The target was a chromate resistance exported family protein from bacteria.

Target sequence: MKWVTRERPKIDRIACPWLIARFIDKEPEFLYKPTASVLQVAQDTGAIPYDVRGVELTHDGDLCSFDAFLKKYELTDPALQQLTVIVRGADTSRLDLAPQSAGL

Starting minibinder sequence: MSEEEIIKEFEKLMKEFAKLFQKFVKKKAKKKGKKEDDDEDIEFYAAIYAAMQRAHHLLKGGGLSLESAELLIELFAEMMRHLQRALQQ

Here is the predicted structure of the unmutated complex.
Amino acid sequence: MKWVTRERPKIDRIACPWLIARFIDKEPEFLYKPTASVLQVAQDTGAIPYDVRGVELTHDGDLCSFDAFLKKYELTDPALQQLTVIVRGADTSRLDLAPQSAGL
Amino acid sequence: MSEEEIIKEFEKLMKEFAKLFQKFVKKKAKKKGKKEDDDEDIEFYAAIYAAMQRAHHLLKGGGLSLESAELLIELFAEMMRHLQRALQQ
Repeated sequence: MKWVTRERPKIDRIACPWLIARFIDKEPEFLYKPTASVLQVAQDTGAIPYDVRGVELTHDGDLCSFDAFLKKYELTDPALQQLTVIVRGADTSRLDLAPQSAGL
Repeated sequence: MSEEEIIKEFEKLMKEFAKLFQKFVKKKAKKKGKKEDDDEDIEFYAAIYAAMQRAHHLLKGGGLSLESAELLIELFAEMMRHLQRALQQ
């Protein structure tokens, strides 16, 4: 299956491809496009868009895109539920949850 | 893997990531005129290392299952490969 998101590193844009390949899609193809082009590329190629505005598989309130994948694909494994807490806490848009929390 | 082997692998990964991150920061400090993207990339890798530290703390305190730790080793290894590629550019 084809998957498309925006360019530039972010934790969800590394963690979500890992999750897809490991648990969701055995033959994934990952496309990385400029933000303005992602939805058009999804339409033109049939790729599933993620981690962009206006799609199902993206941030929702305090939840990151990784959480959206766990919900949609019903990945209820307790280990994955622990992982998403770590991934969510490393999302730079939520810095008050992540770096200095243990050591202030 | 045994608990001891998992802890050692996690600590090895953290040390390797920290070493690569220091190289990344030094490389970016030598560049002129490209401040905003460099700061975002530094913040991104710093957030990954902070996540490794939290996961390590939980692992040693019994708050992280061994299965979770094995999956996190896989995920953080992927993130370290991303940093390695960034250093080659």

All structures and binding outcomes described here were computed, and none was measured.

The first variant carried F44T and A47K, both in the binder's second helix. Phe44 had rested against the target's Pro9, Lys10, Ile11 and Ile14, while Ala47 had only grazed target Ala90 and Thr92. The variant's predicted grip tightened, and it became the parent sequence. Thr44 and Lys47 hydrogen-bonded to the target backbone at Pro9 and Ser93, respectively, and the lysine lay along target Ile11 and Leu95. These gains probably outweighed the lost aromatic packing, though neither substitution was tested alone.

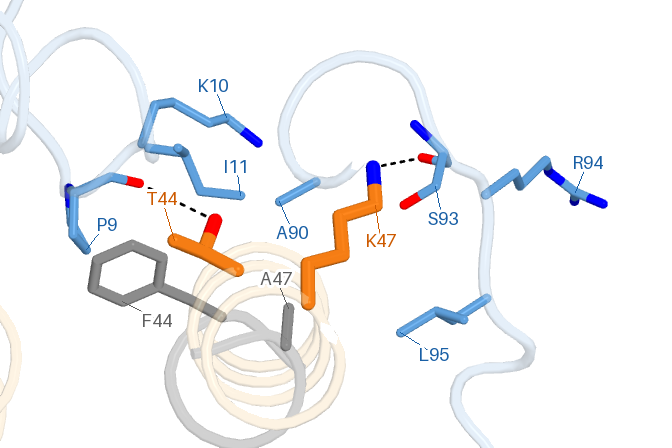
F44T and A47K near target Pro9, Ile11, Ser93 and Leu95, with old side chains gray, new ones orange and target residues blue. Here and below, any dashes link polar atoms that lie close in one sampled model; some don't hold up in repeat predictions, and the text doesn't count them.

Next came E43Q, A51L, L72Q and M79I. The binder's Glu43 and Ala51 had scarcely reached the target, whereas its third-helix Leu72 had touched target Leu83 and Ile86, and Met79 target Ile14. The predicted effect was much weaker binding, so the parent sequence stayed. Leu51 gained packing, but Gln72 lost target Ile86 and binder Lys47 lost its backbone hydrogen bond. Placing a polar amide on a hydrophobic patch may have been costly.

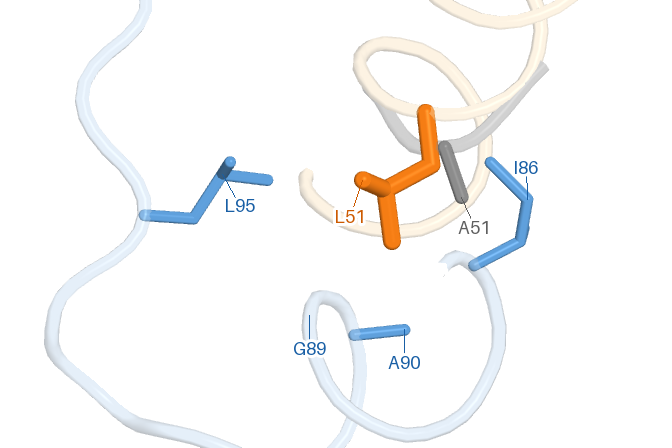
A51L beside target Ile86, Gly89, Ala90 and Leu95.

Another variant combined D37V, E40Q and L64D. Asp37 had held target Arg8, Glu40 had brushed target Lys10, and Leu64, in a binder loop, had leaned on target Gln82. The model predicted lower affinity than before, and the variant was dropped. Gln40 hydrogen-bonded to target Arg8, but Val37 lost contact and the loop's hydrogen bonds to target Gln82 disappeared. The leucine may have helped position that loop.

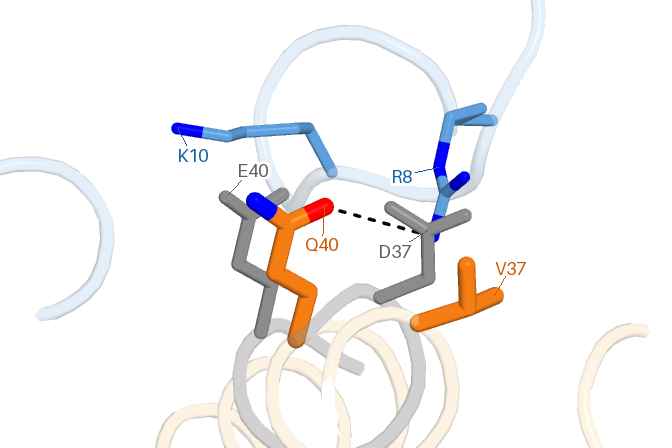
D37V and E40Q near target Arg8 and Lys10.

Q22K and F24L changed first-helix residues with no lasting target contact, while S68T replaced a third-helix serine hydrogen-bonded to target Ala79 and Gln82. With these applied, contact was expected to strengthen, and the variant became the parent sequence. Thr68 kept both bonds and also reached target Leu83, as threonine's extra methyl group allows. Leu24 stayed off the interface, but Lys22 met target Leu104 and may have shared in the gain.

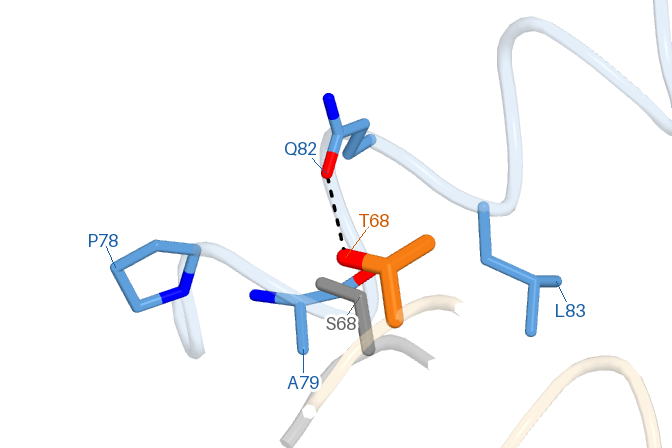
S68T among target Pro78, Ala79, Gln82 and Leu83.

E40D, R54Y and H82S followed. Of the replaced residues, only His82 had steadily touched the target, at Ile14. The modelled grip neither tightened nor loosened, and the parent sequence was kept. Ser82 still met target Ile14, Tyr54 merely skimmed target Leu95, and Asp40 remained unengaged, suggesting that little depended on these side chains.

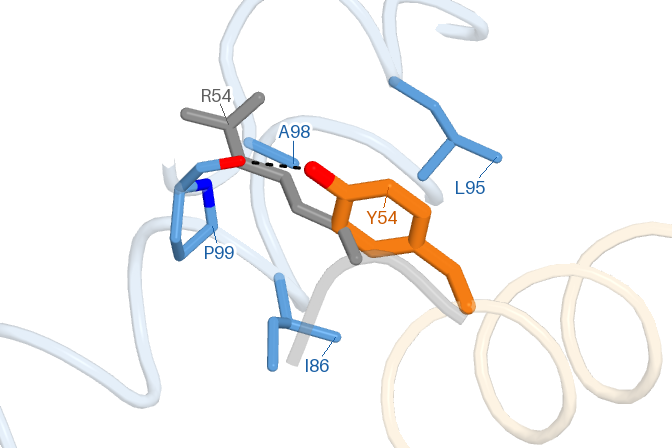
R54Y near target Ile86, Leu95, Ala98 and Pro99.

A46W, K47Y, G63S and H82M were tried together. Lys47 had engaged target Ile11, Ser93 and Leu95, the last also grazed by binder Ala46. Gly63 had bonded to target Gln82, and His82 had touched target Ile14. The predicted effect was weaker binding, and nothing was carried forward. Ser63 and Met82 preserved their contacts and Trp46 added little, but Tyr47 traded the lysine's partners for target Arg94. The lost hydrogen bond to target Ser93 was a plausible cause.

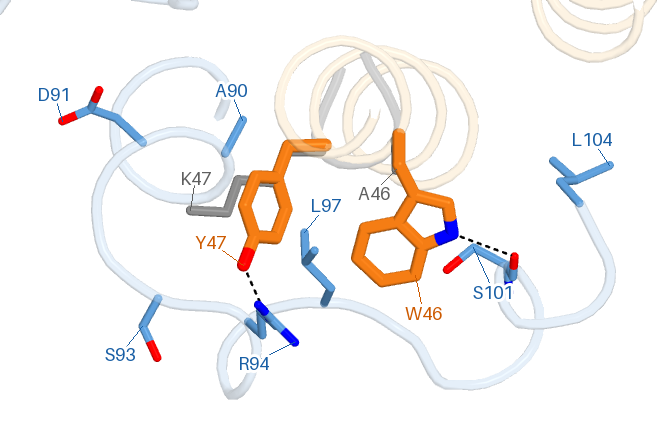
K47Y and A46W near target Ser93, Arg94 and Leu104.

I48L and L71V altered two hydrophobic binder residues. Ile48 had touched target Ile11, and Leu71, in the third helix, had nestled among target Trp18, Phe23, Ala79 and Leu80. The modelled affinity was far lower than before, so the parent sequence stood. Leu48 kept its contact, but Val71 reached only target Trp18. Valine, a carbon shorter, probably left this pocket underfilled.

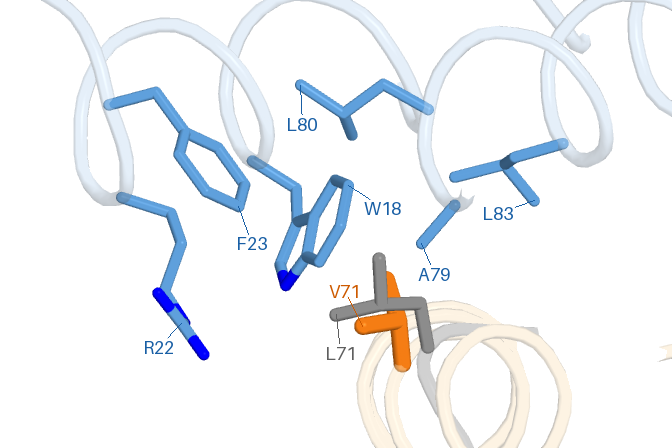
L71V facing target Trp18, Phe23, Ala79 and Leu80.

L71A replaced the same pocket leucine, and L72M its neighbor, which had covered target Leu83 and Ile86. With both applied, contact was expected to weaken sharply, and the pair was discarded. Met72 retained both partners, whereas Ala71 hardly reached target Trp18 and the binder loop lost part of its hold on target Gln82. An emptied pocket again seemed the likeliest cause.

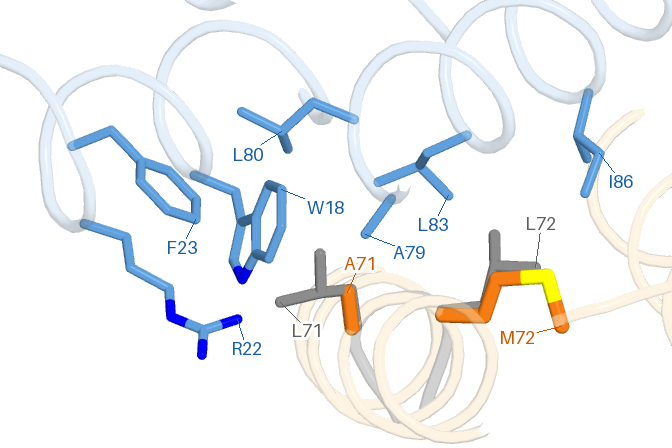
L71A and L72M near target Trp18, Phe23, Leu83 and Ile86.

L64R and L71F exchanged the binder leucines that had lain against target Gln82 and in the pocket. The computed grip loosened, leaving the parent sequence in place. Phe71 kept the pocket contacts and added target Leu83, but Arg64 barely met target Gln82, and the loop's backbone bonds to it vanished. This echoed L64D and pointed to the loop, although a cost from the bulkier ring could not be excluded.

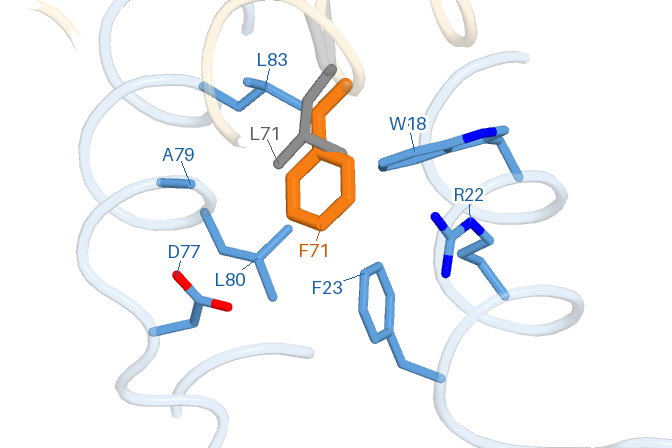
L71F among target Trp18, Phe23, Ala79, Leu80 and Leu83.

D37N, K47Y, L64A and L71V replaced residues that had held the target at Arg8, Ser93, Gln82 and the Trp18 pocket, respectively. The computed result was far weaker binding, and the variant was set aside. Asn37 and Tyr47 still touched the target but lacked the earlier hydrogen bonds, Ala64 nearly lost contact, and Val71 met only target Trp18. Several anchors had apparently been eroded at once.

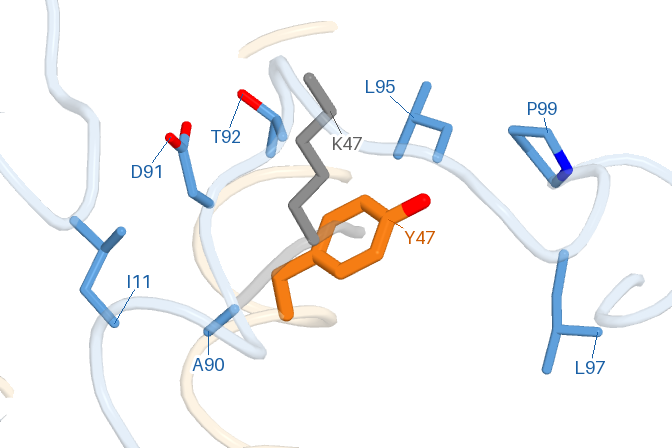
K47Y near target Ile11, Ala90, Thr92 and Leu95.

Among the residues changed by D39E, A55S, E70I and E74D, only Glu74 had been engaged, lying against target Trp18 and forming a salt bridge with target Arg22. The predicted affinity stayed about where it was, and the parent sequence was retained. Asp74 kept both interactions and hydrogen-bonded to the tryptophan, while the other new residues made little or no contact. Small shifts elsewhere, such as binder Arg81 approaching the similarly charged target Arg22, may have offset the new bond.

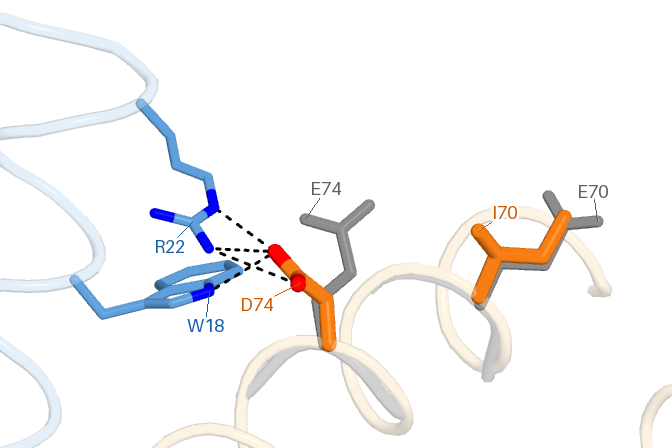
E74D and E70I beside target Trp18 and Arg22.

Y45F and A51M were then combined with E74D and H82S. Tyr45 had touched target Pro9, and Ala51 had barely reached target Ile86 and Ala90. Glu74 had engaged target Trp18 and Arg22, and His82 target Ile14. With these substitutions, contact was predicted to strengthen, making this the parent sequence. Met51 spread across target Ile86, Val87 and Ala90, Asp74 again bonded to target Trp18, and Phe45 and Ser82 kept their partners. Because E74D and H82S had appeared in neutral variants, methionine's added hydrophobic packing was the most plausible source, though it was not isolated.

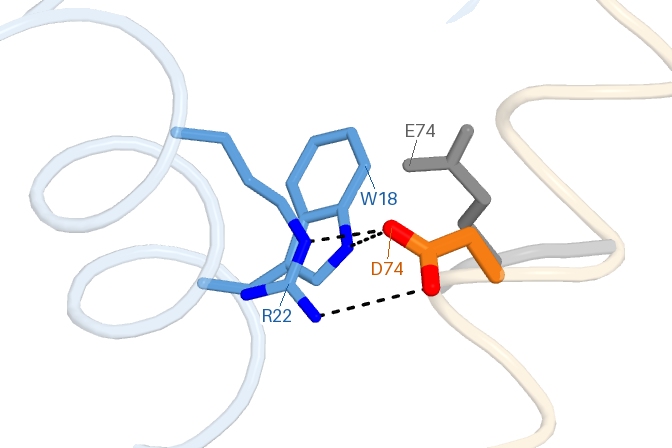
E74D with target Trp18 and Arg22.

The next variant carried D37S, S65F, D74N and L75F. The two aspartates had formed salt bridges with target Arg8 and Arg22, Ser65 had bonded to target Gln82, and Leu75 had touched target Ala15 and Trp18. The predicted grip loosened greatly, and the variant was rejected. Both salt bridges were lost, and although the phenylalanines added contacts, the binder shifted on the target. Lost charge pairing and crowding could each have contributed.

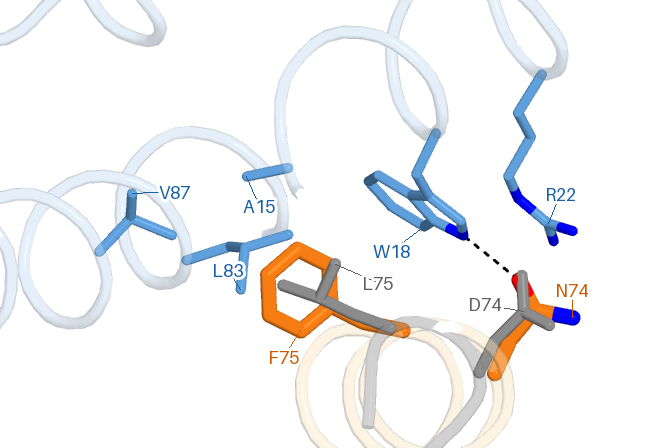
L75F and D74N near target Ala15, Trp18, Arg22 and Leu83.

F21Y changed a binder residue outside the interface, and T68M the threonine hydrogen-bonded to target Ala79 and Gln82. The expected effect was weaker binding, so neither was kept. Tyr21 remained unengaged, while Met68 touched target Gln82 and Ile86 without either bond, and the adjacent binder loop released the glutamine. A small hydroxyl-bearing side chain appeared to support this whole network.

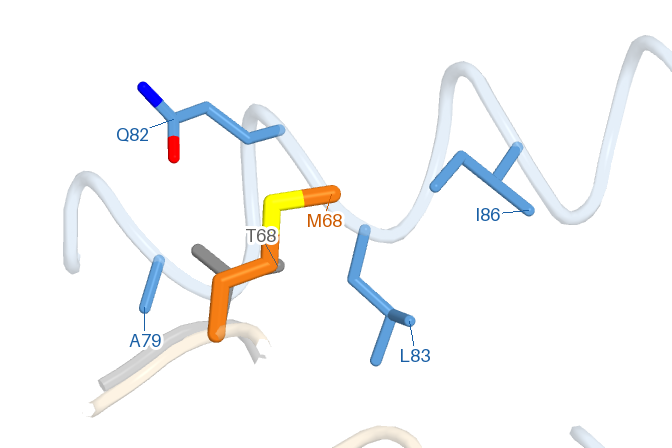
T68M near target Ala79, Gln82, Leu83 and Ile86.

D41Y, E67F, L71A and E78F came together. Asp41 had paired with target Arg8, Glu67 had sat by target Asp77 and Ala79, Leu71 had filled the pocket, and Glu78 had touched target Ile14. The model predicted far lower affinity, and the parent sequence remained. The variant could not be placed reliably on the target, so its contacts were unknown, but the result agreed with earlier variants that shortened binder Leu71.

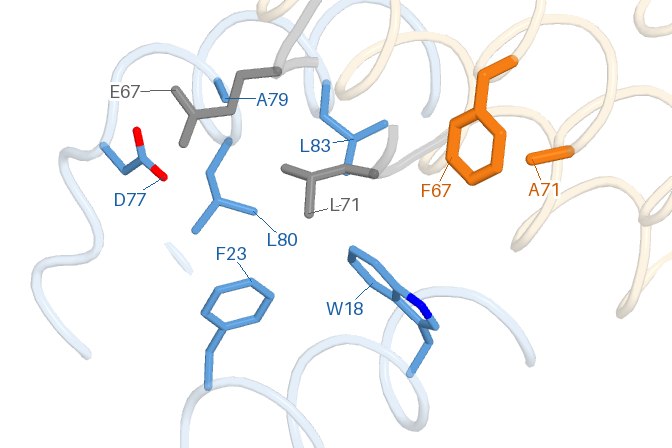
L71A and E67F, laid onto the parent sequence's pose, near target Trp18, Asp77, Ala79 and Leu80.

Y49F, M51E and E78K were also tried. Tyr49 had made no stable contact, Met51 had covered target Ile86, Val87 and Ala90, and Glu78 had met target Ile14. With these applied, contact was expected to weaken greatly, and the variant was dropped. Phe49 stayed unengaged and Lys78 added target Trp18, but Glu51 lost target Val87. Holding a carboxylate against that hydrophobic surface, away from water, was probably costly.

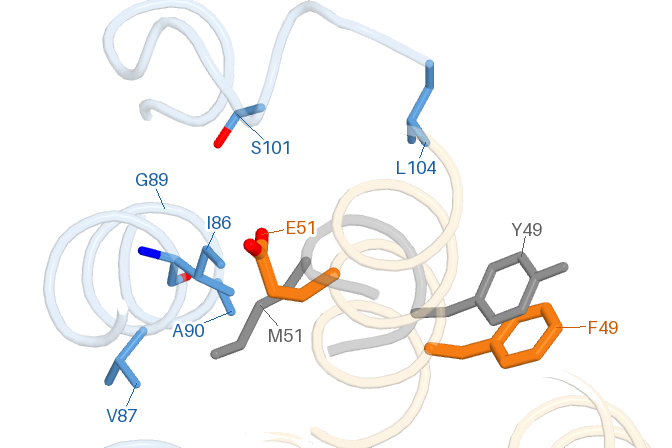
M51E and Y49F with target Ile86, Val87, Ala90 and Leu104.

The best design overall carried Q22K, F24L, F44T, Y45F, A47K, A51M, S68T, E74D and H82S. It had a confidently modelled interface and was predicted to bind far better than the starting minibinder.

Final sequence: MSEEEIIKEFEKLMKEFAKLFKKLVKKKAKKKGKKEDDDEDIETFAKIYAMMQRAHHLLKGGGLSLETAELLIDLFAEMMRSLQRALQQ

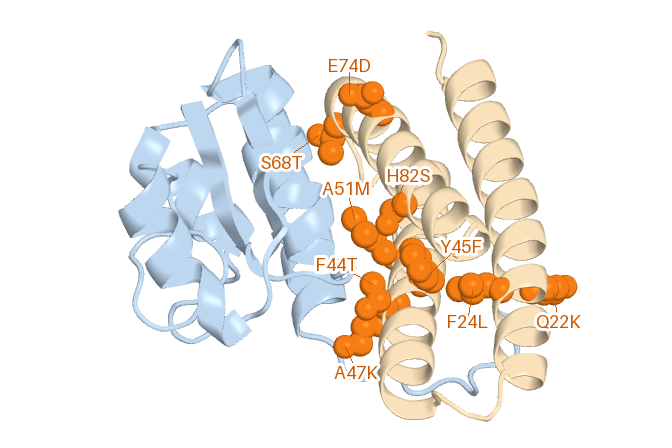
The final complex, with the target pale blue, the binder pale orange and side chains that differ from the start as orange spheres.

The predictions favored a binder with a hydrophobic center: Leu71 in the pocket beside target Trp18, Leu72 on target Leu83 and Ile86, Leu75 by target Ala15, and Met51 over target Ile86, Val87 and Ala90. Around it, they favored acidic binder residues at 37 and 41 for target Arg8 and at 74 for target Arg22, with Thr44 and Lys47 bonding to the target backbone. Target Gln82 was best served by a small hydroxyl-bearing residue at binder position 68 and a loop retaining Leu64.

Since substitutions always came in groups, these preferences remained inferences. The modelled losses argued against shortening binder Leu71, putting polar or charged groups at 51 or 72, replacing Leu64, removing the acids that paired with target arginines, or giving up hydrogen bonds for bulk at 47 and 68.